# Fitting a helical minibinder to bdelloid profilin

The site on profilin from Bdelloidea poses a problem of mixed chemistry. Two helices and the end of the chain present aromatic and sulfur-containing side chains among amides and charged groups. A binder has to cover the greasy surface while leaving the polar groups with partners or access to water.

Target sequence: MSGWDQYITNLTSQGITHAGIFGADGSRWAASPNFPNIDNIRDELPKAFSSSPSGILVNGEKYIFIRSAENFAILRKSADGMVVVKLNQAYIVSIGVNQKPEMIIGATSKMGEYLKNCGF

Starting minibinder, 83 residues: DDLPESLREQIEAVLYFARFLKRLRAGEPVSPADIRRYIRRLRRELRRMRRSPDFVPDMPAWRGLRRYYREFKRELRRRLRRQ

In silico complex, binder last:
Amino acid sequence: MSGWDQYITNLTSQGITHAGIFGADGSRWAASPNFPNIDNIRDELPKAFSSSPSGILVNGEKYIFIRSAENFAILRKSADGMVVVKLNQAYIVSIGVNQKPEMIIGATSKMGEYLKNCGF
Amino acid sequence: DDLPESLREQIEAVLYFARFLKRLRAGEPVSPADIRRYIRRLRRELRRMRRSPDFVPDMPAWRGLRRYYREFKRELRRRLRRQ
Repeated sequence: MSGWDQYITNLTSQGITHAGIFGADGSRWAASPNFPNIDNIRDELPKAFSSSPSGILVNGEKYIFIRSAENFAILRKSADGMVVVKLNQAYIVSIGVNQKPEMIIGATSKMGEYLKNCGF
Repeated sequence: DDLPESLREQIEAVLYFARFLKRLRAGEPVSPADIRRYIRRLRRELRRMRRSPDFVPDMPAWRGLRRYYREFKRELRRRLRRQ
């Protein structure tokens, strides 16, 4: 638990507004202060990686699905960007208030590659 | 306060060894001497991490690097059996 907070700090220290790591079972492993509420984490995060990808509801507002690859998805809500990286046991979620997804995808994807290579 | 530097070093170490394992699994012709060199470097990284005042056994980087140590030894043994 405490070891996971450093990864959130790493992401936010790079300028990402909100960062979180959530277990595939819906549990919250770590999240930055004031991370937006995703009420149904188990149901919402997988939507971007389904065979018919769709947007993700965050605090009742929809981040529109833009595109995905095998291990990451890019979404947008107005001027805000969202990147979700899929691990074997969890998701990394980065939200950039007034940040385009391309401004946050590099850091989020590198963290995902690292954690996956650590066995997650 | 100095979190980004220490964490950055852990991230880079894990990714460095992960790339080498991918090369081995892709069938790249790598000599046993080269594999031994990577094992020695990995052992030094594990030793450095364990001596850190912030070390805990459940650190993701520790788990990852120890897994690579076992994998590199397995790959070395497999390649030596082919000789």

All structures and binding effects described here were computed, and none was measured.

The binder met the target with its first and third helices. Each design was made from, and compared with, the best one so far, called the baseline. Mutations always refer to the binder, and they were carried forward only where stated.

## R67K

R67, on binder helix 3, hydrogen-bonded to the backbone of target N117. With lysine in its place, the design ranked about level with the start. K67 made the same bond, suggesting that either long, basic donor could serve.

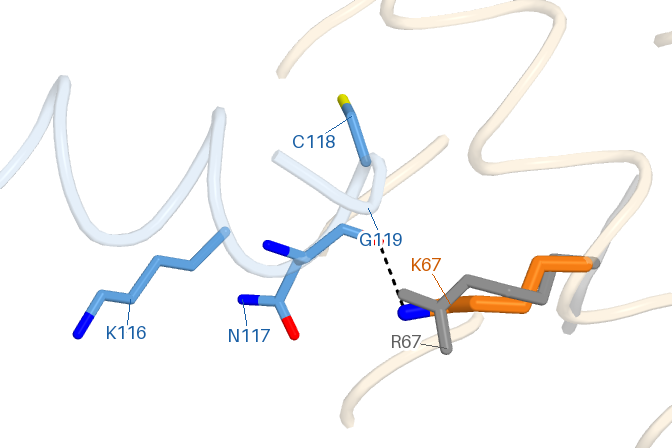
R67K, with the old side chain in gray, the new one in orange, and target K116, N117, C118 and G119 in blue. These views use one predicted model apiece and draw its polar contacts as dashes; some don't hold up in repeat predictions, and the text doesn't count them.

## P60R

Arginine replaced P60, a helix 3 residue nestled against target W4, Y7, C118 and F120. The design ranked worse, and the model could not place the binder with confidence. A long, charged side chain was probably hard to accommodate in this largely aromatic patch.

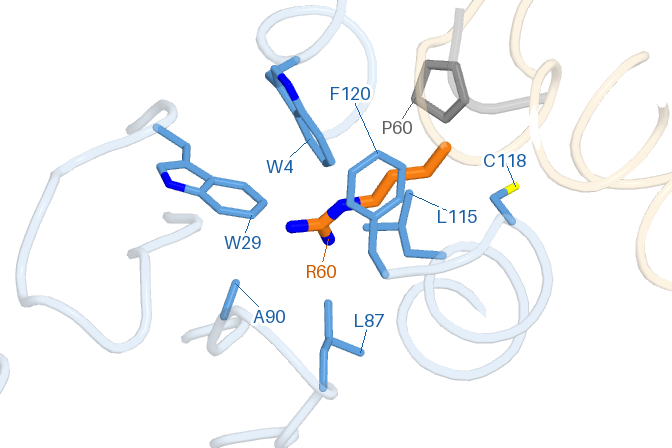
P60R laid onto the earlier design's pose, near target W4, W29, L115, C118 and F120.

## P60I

The same proline, with its mostly aromatic contacts, was changed to isoleucine. This was predicted to be harmless. I60 kept the proline's partners and added target Y114. Elsewhere, binder R19 gained a salt bridge to target E113, while binder L7 and V14 lost contact with target N10 and N117, respectively. Nonpolar character seemed to matter more at position 60 than the proline ring itself.

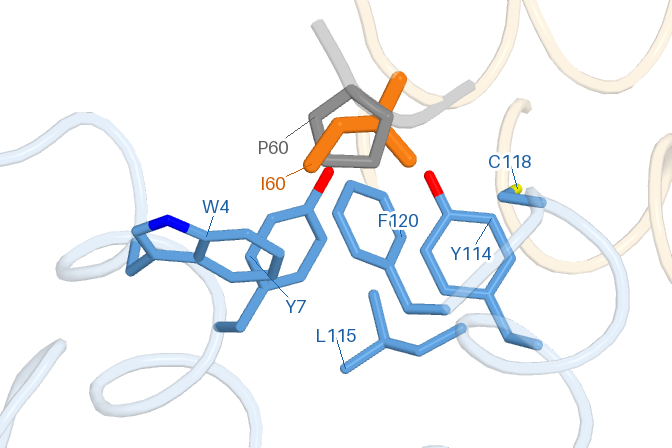
P60I among target W4, Y7, Y114, L115, C118 and F120.

## L15V

L15, on helix 1, lay across target K110, E113 and Y114. Shortening it to valine gave a poorer predicted binder, with no reliable bound arrangement. Valine may have lacked the reach to cover the tyrosine and the aliphatic stems of the charged residues.

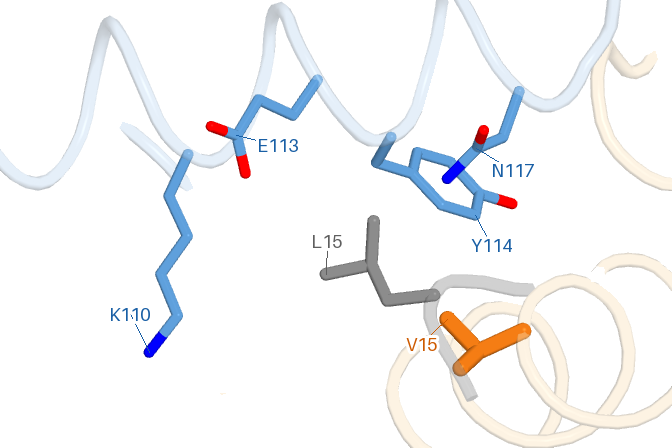
L15V opposite target K110, E113, Y114 and N117.

## L7H

Histidine was put in place of L7, which rested on target Q6, Y7 and N10 from helix 1. It came out behind in the prediction, and the binder's placement was uncertain. Although two of those partners were amides, the contact may have depended on nonpolar packing that the flat, more polar imidazole could not reproduce.

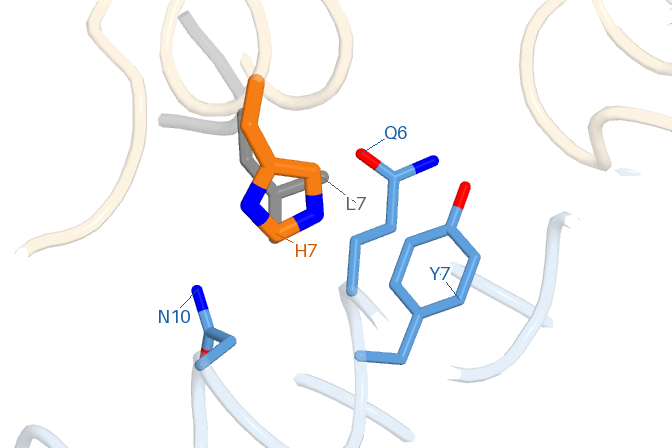
L7H beside target Q6, Y7 and N10.

## Y68L

Y68, on helix 3, leaned on target N117 and hydrogen-bonded to both its side chain and its backbone. With leucine there, the design ranked far better, and Y68L was carried forward into the baseline.

L68 only grazed N117, and binder V14 also lost its contact with that residue. Meanwhile, binder R19 settled against target E113 and formed a salt bridge. These contacts did not readily explain so large a gain. One possibility is that the tyrosine's hydrogen bonds failed to repay the cost of taking its hydroxyl out of water.

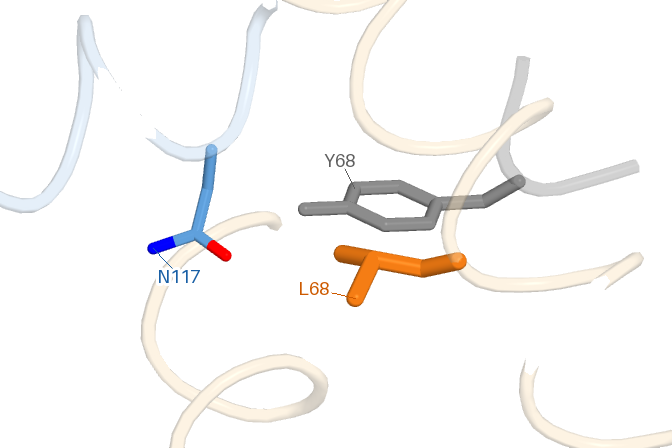
Y68L next to target N117.

## I11L

In the new baseline, I11 of helix 1 sat against target M111 and Y114. Exchanging it for its isomer leucine was predicted to be very harmful.

The binder shifted, with L11 now touching target Y7 and Y114. Binder E12 traded its salt bridge with target K110 for a hydrogen bond and packing with Y114. Binder V14 moved from target Y114 to N117, and binder L15 lost target K110. Moving a single branch point apparently sufficed to unseat the helix.

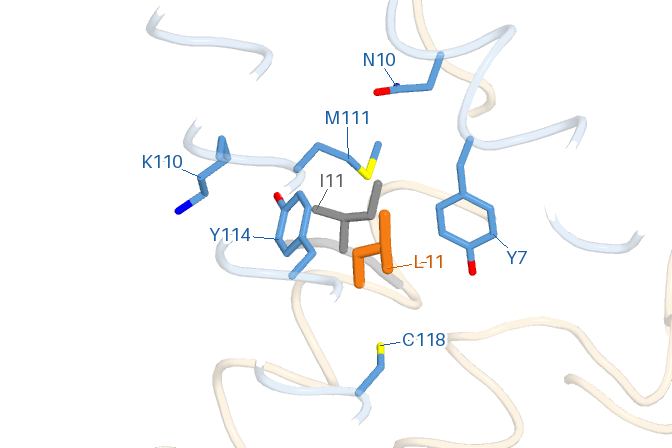
I11L with target Y7, N10, K110, M111, Y114 and C118.

## A18G

A18, on helix 1, touched target N117. Removing its methyl group left the ranking essentially unchanged. Glycine hardly reached N117, but binder V14 regained contact with it, perhaps compensating for a small loss.

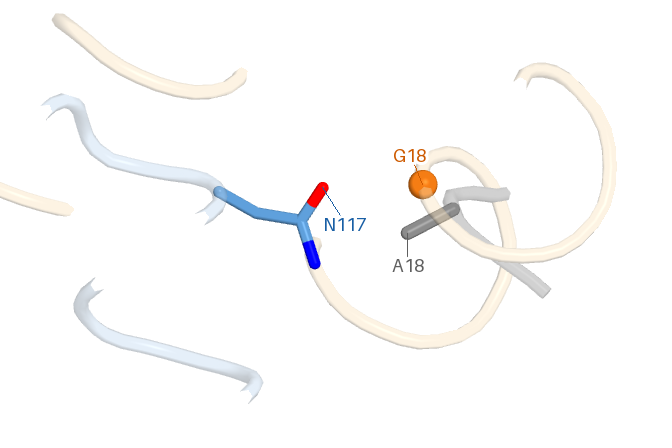
A18G facing target N117.

## E75Q

E75, on helix 3, had no persistent contact with the target and was changed to glutamine. The prediction was about the same as for the baseline. Q75 likewise found no partner, so the charge here probably mattered little. Elsewhere, binder R63 gained hydrogen bonds to the backbone of target C118 and G119, binder R67 met G119, and binder R19 lost its packing against target E113.

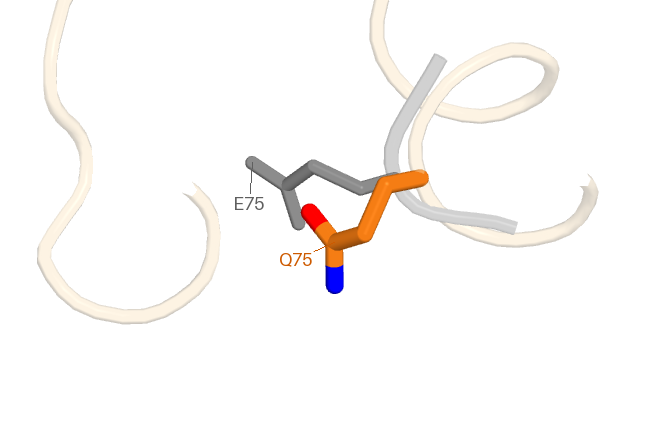
E75Q, with no target residue close enough to be drawn.

## R19I

Isoleucine replaced R19, the helix 1 residue that lay against target E113 and paired with its charge. By the model, this design was far less likely to bind. I19 made no lasting contact with the target. The lost salt bridge may have contributed, as may the placing of a greasy, β-branched residue at a polar edge of the interface.

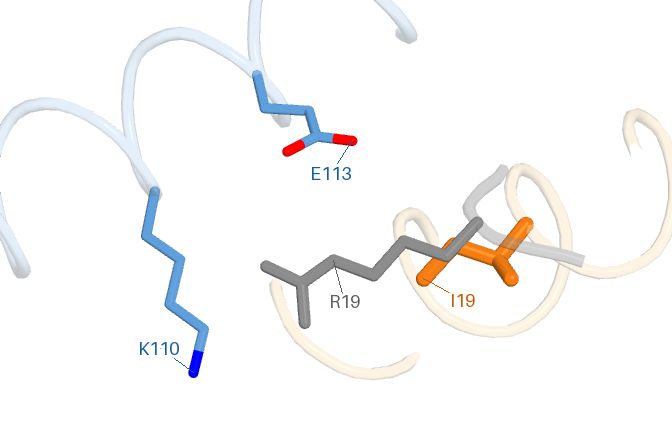
R19I near target K110 and E113.

## L68F

L68, in only glancing contact with target N117, was enlarged to phenylalanine. The design came out neither ahead nor behind, so leucine stayed.

F68 packed against N117, while binder R19 lost both its packing and its salt bridge with target E113. Since an aromatic ring was tolerated, the hydroxyl became the likelier liability of the original tyrosine. The salt bridge also looked dispensable here, so it was unlikely to be the whole explanation for either Y68L or R19I.

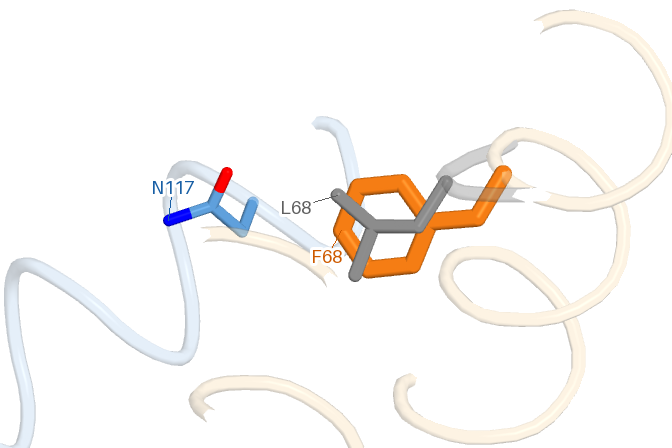
L68F alongside target N117.

## I11K

Lysine was substituted for I11, where the binder met target M111 and Y114. The design ranked far worse and yielded no trustworthy pose. The mutation removed the branched shape and would probably have buried a charge against nonpolar surface.

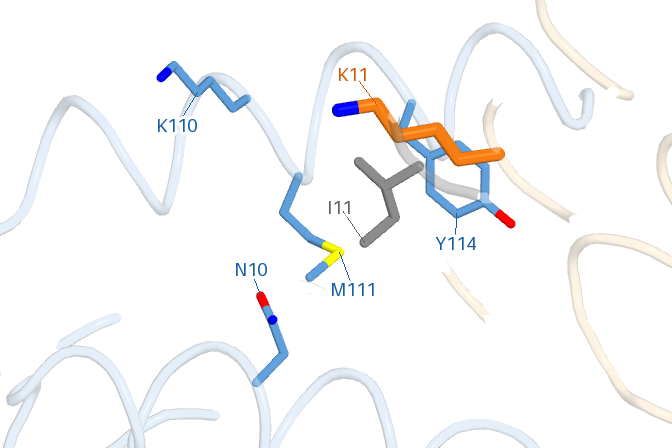
I11K amid target N10, K110, M111 and Y114.

## E12T

E12, on helix 1, formed a salt bridge with target K110. Its mutation to threonine was predicted to be harmless, even though T12 had no regular partner on the target. Exposed ion pairs often contribute little because water solvates the separated charges well, and that may have been true here.

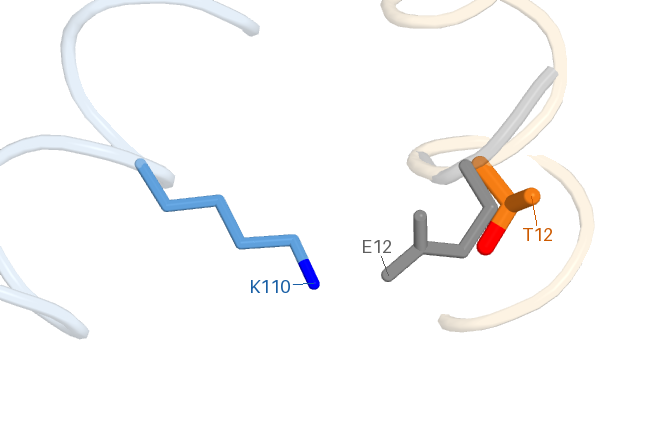
E12T across from target K110.

## L15E

Glutamate took the place of L15 over target K110, E113 and Y114. This design fell behind the baseline in the prediction.

The binder moved, leaving E15 just brushing target Y114 and N117. Binder E12 and R19 lost their salt bridges, while new hydrogen bonds joined binder Q10 to target Q6 and binder D58 to the backbone of target G3. The carboxylate was probably a poor substitute for leucine's nonpolar surface, and target E113 may have repelled it.

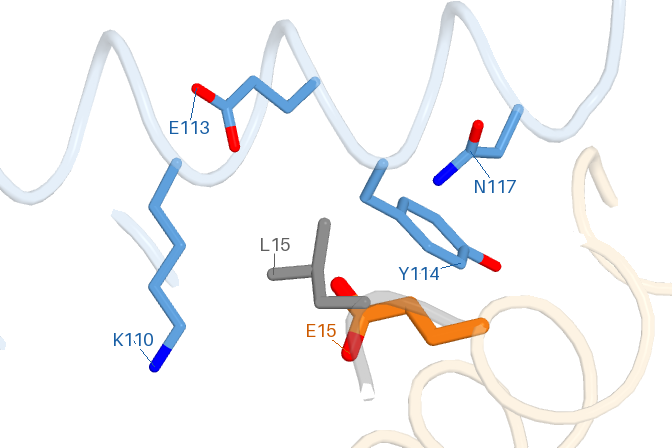
L15E with target K110, E113, Y114 and N117.

## G64W

G64, on helix 3, made only faint contact with target N117 and C118. Tryptophan at this position produced a far poorer predicted binder, which the model could not dock convincingly. The glycine may have allowed a close approach to the target that left no room for an indole.

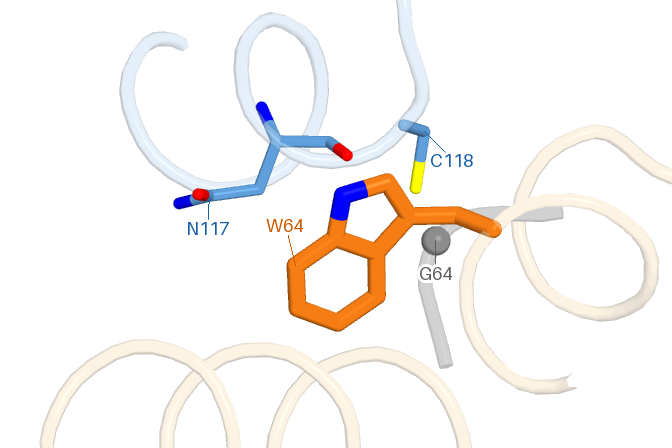
G64W beside target N117 and C118.

## L15A

L15 was cut back to alanine, removing most of the side chain that spanned target K110, E113 and Y114. The design ranked far worse, and its bound position was unresolved. Together with valine and glutamate, this suggested that position 15 needed both reach and nonpolar character, with the deepest truncation costing most.

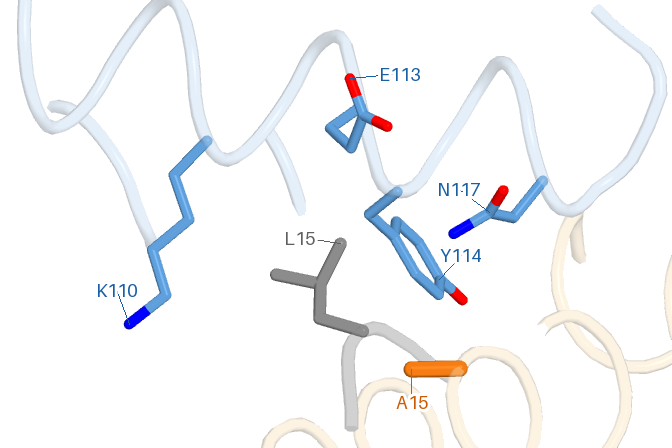
L15A facing target K110, E113, Y114 and N117.

## A61R

A61, on helix 3, packed against target Y114 and hydrogen-bonded to it through its own backbone. Mutation to arginine was predicted to be harmful.

R61 merely skimmed target Y114 and C118, and the hydrogen bond disappeared. Binder P60 gained contact with target W4 and L115, and binder R63 bonded to the backbone of target G119, but binder V14 and R19 lost packing on target C118 and E113, respectively. A small side chain probably let the backbone get close to the tyrosine.

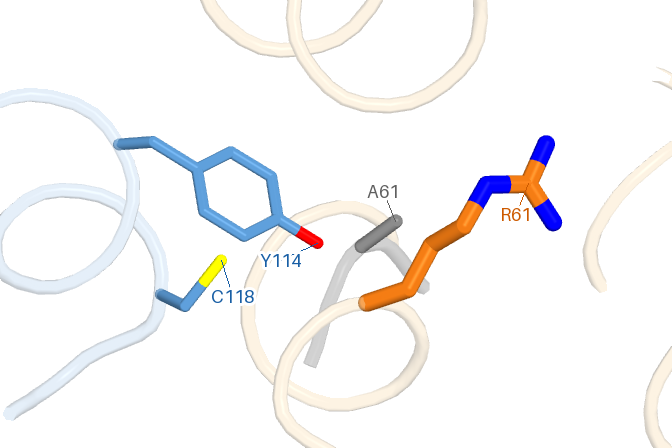
A61R near target Y114 and C118.

## I11V

Valine kept the β-branch of I11 but took one carbon from the side chain touching target M111 and Y114. The design came out far behind in the prediction, without a dependable pose. With leucine and lysine also strongly disfavored, the position appeared to need isoleucine's particular combination of length, branching and hydrophobicity.

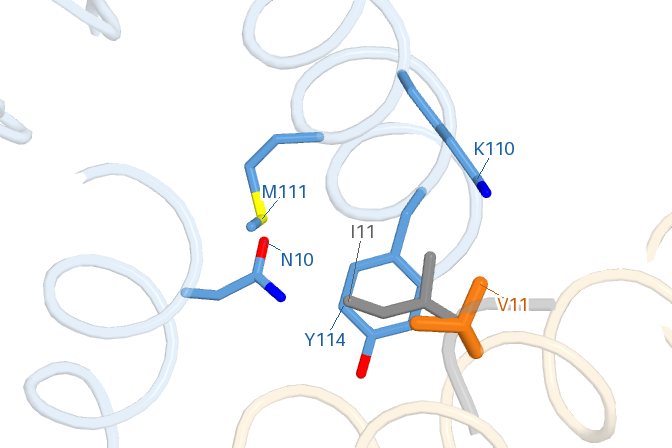
I11V with target N10, K110, M111 and Y114.

## R8N

R8, on helix 1, had no consistent partner on the target. With asparagine there, the design ranked better and became the baseline. Binder N8 hydrogen-bonded to target N10. The short amide probably suited the spacing and had less flexibility to give up than arginine on making a bond.

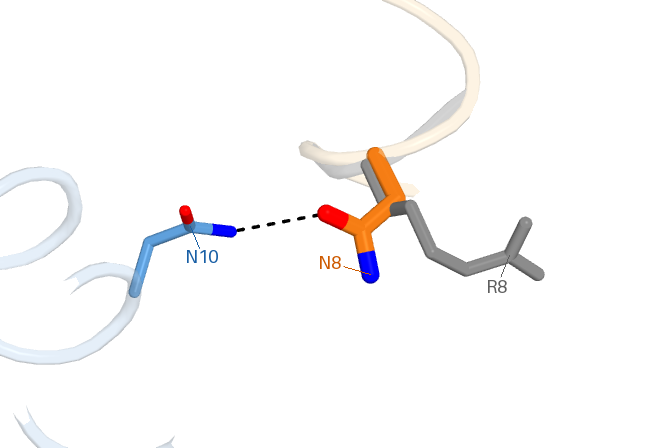
R8N next to target N10.

## R8N + Y68L

The best design overall carried R8N + Y68L. It ranked far better than the start, and its interface was predicted with confidence.

Final sequence: DDLPESLNEQIEAVLYFARFLKRLRAGEPVSPADIRRYIRRLRRELRRMRRSPDFVPDMPAWRGLRRLYREFKRELRRRLRRQ

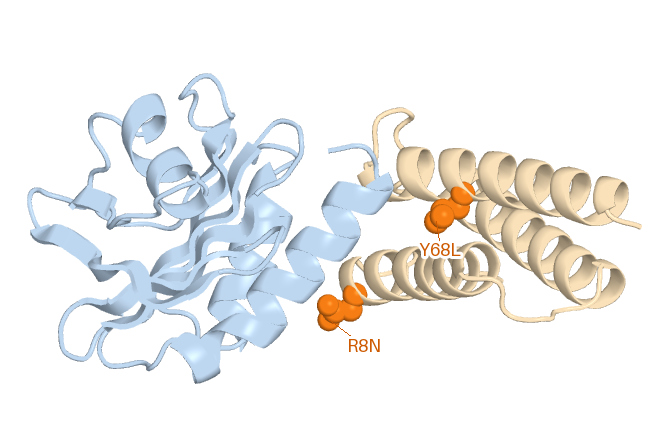
The whole final complex, with the target in pale blue, the binder in pale orange, and the side chains changed by R8N + Y68L as orange spheres.

## What this target wants from a binder

The predictions favored closely fitted nonpolar packing around target Y114. On binder helix 1, that meant isoleucine at 11 and leucine at 15, where even conservative substitutions ranked worse, with V14 packing alongside. Leucine was preferred to histidine at 7, against target Q6, Y7 and N10. On helix 3, proline or isoleucine at 60 suited the patch around target Y7, C118 and F120, while the small residues at 61 and 64 were preferred to the bulky ones tried.

Around this core, the predictions favored asparagine at binder position 8 to pair with target N10, arginine over isoleucine at 19 near target E113, and leucine or phenylalanine over tyrosine at 68 beside target N117. Binder positions 12, 18, 67 and 75 each tolerated the one mutation tested.

By the model, the things to avoid were charge at binder positions 11, 15 and 60, shortened or reshaped side chains at 11 and 15, and bulk at 61 and 64. Hydrogen bonds and salt bridges were an unreliable guide on their own, since several were lost at no predicted cost, whereas every change to I11 or L15 gave a poorer predicted binder.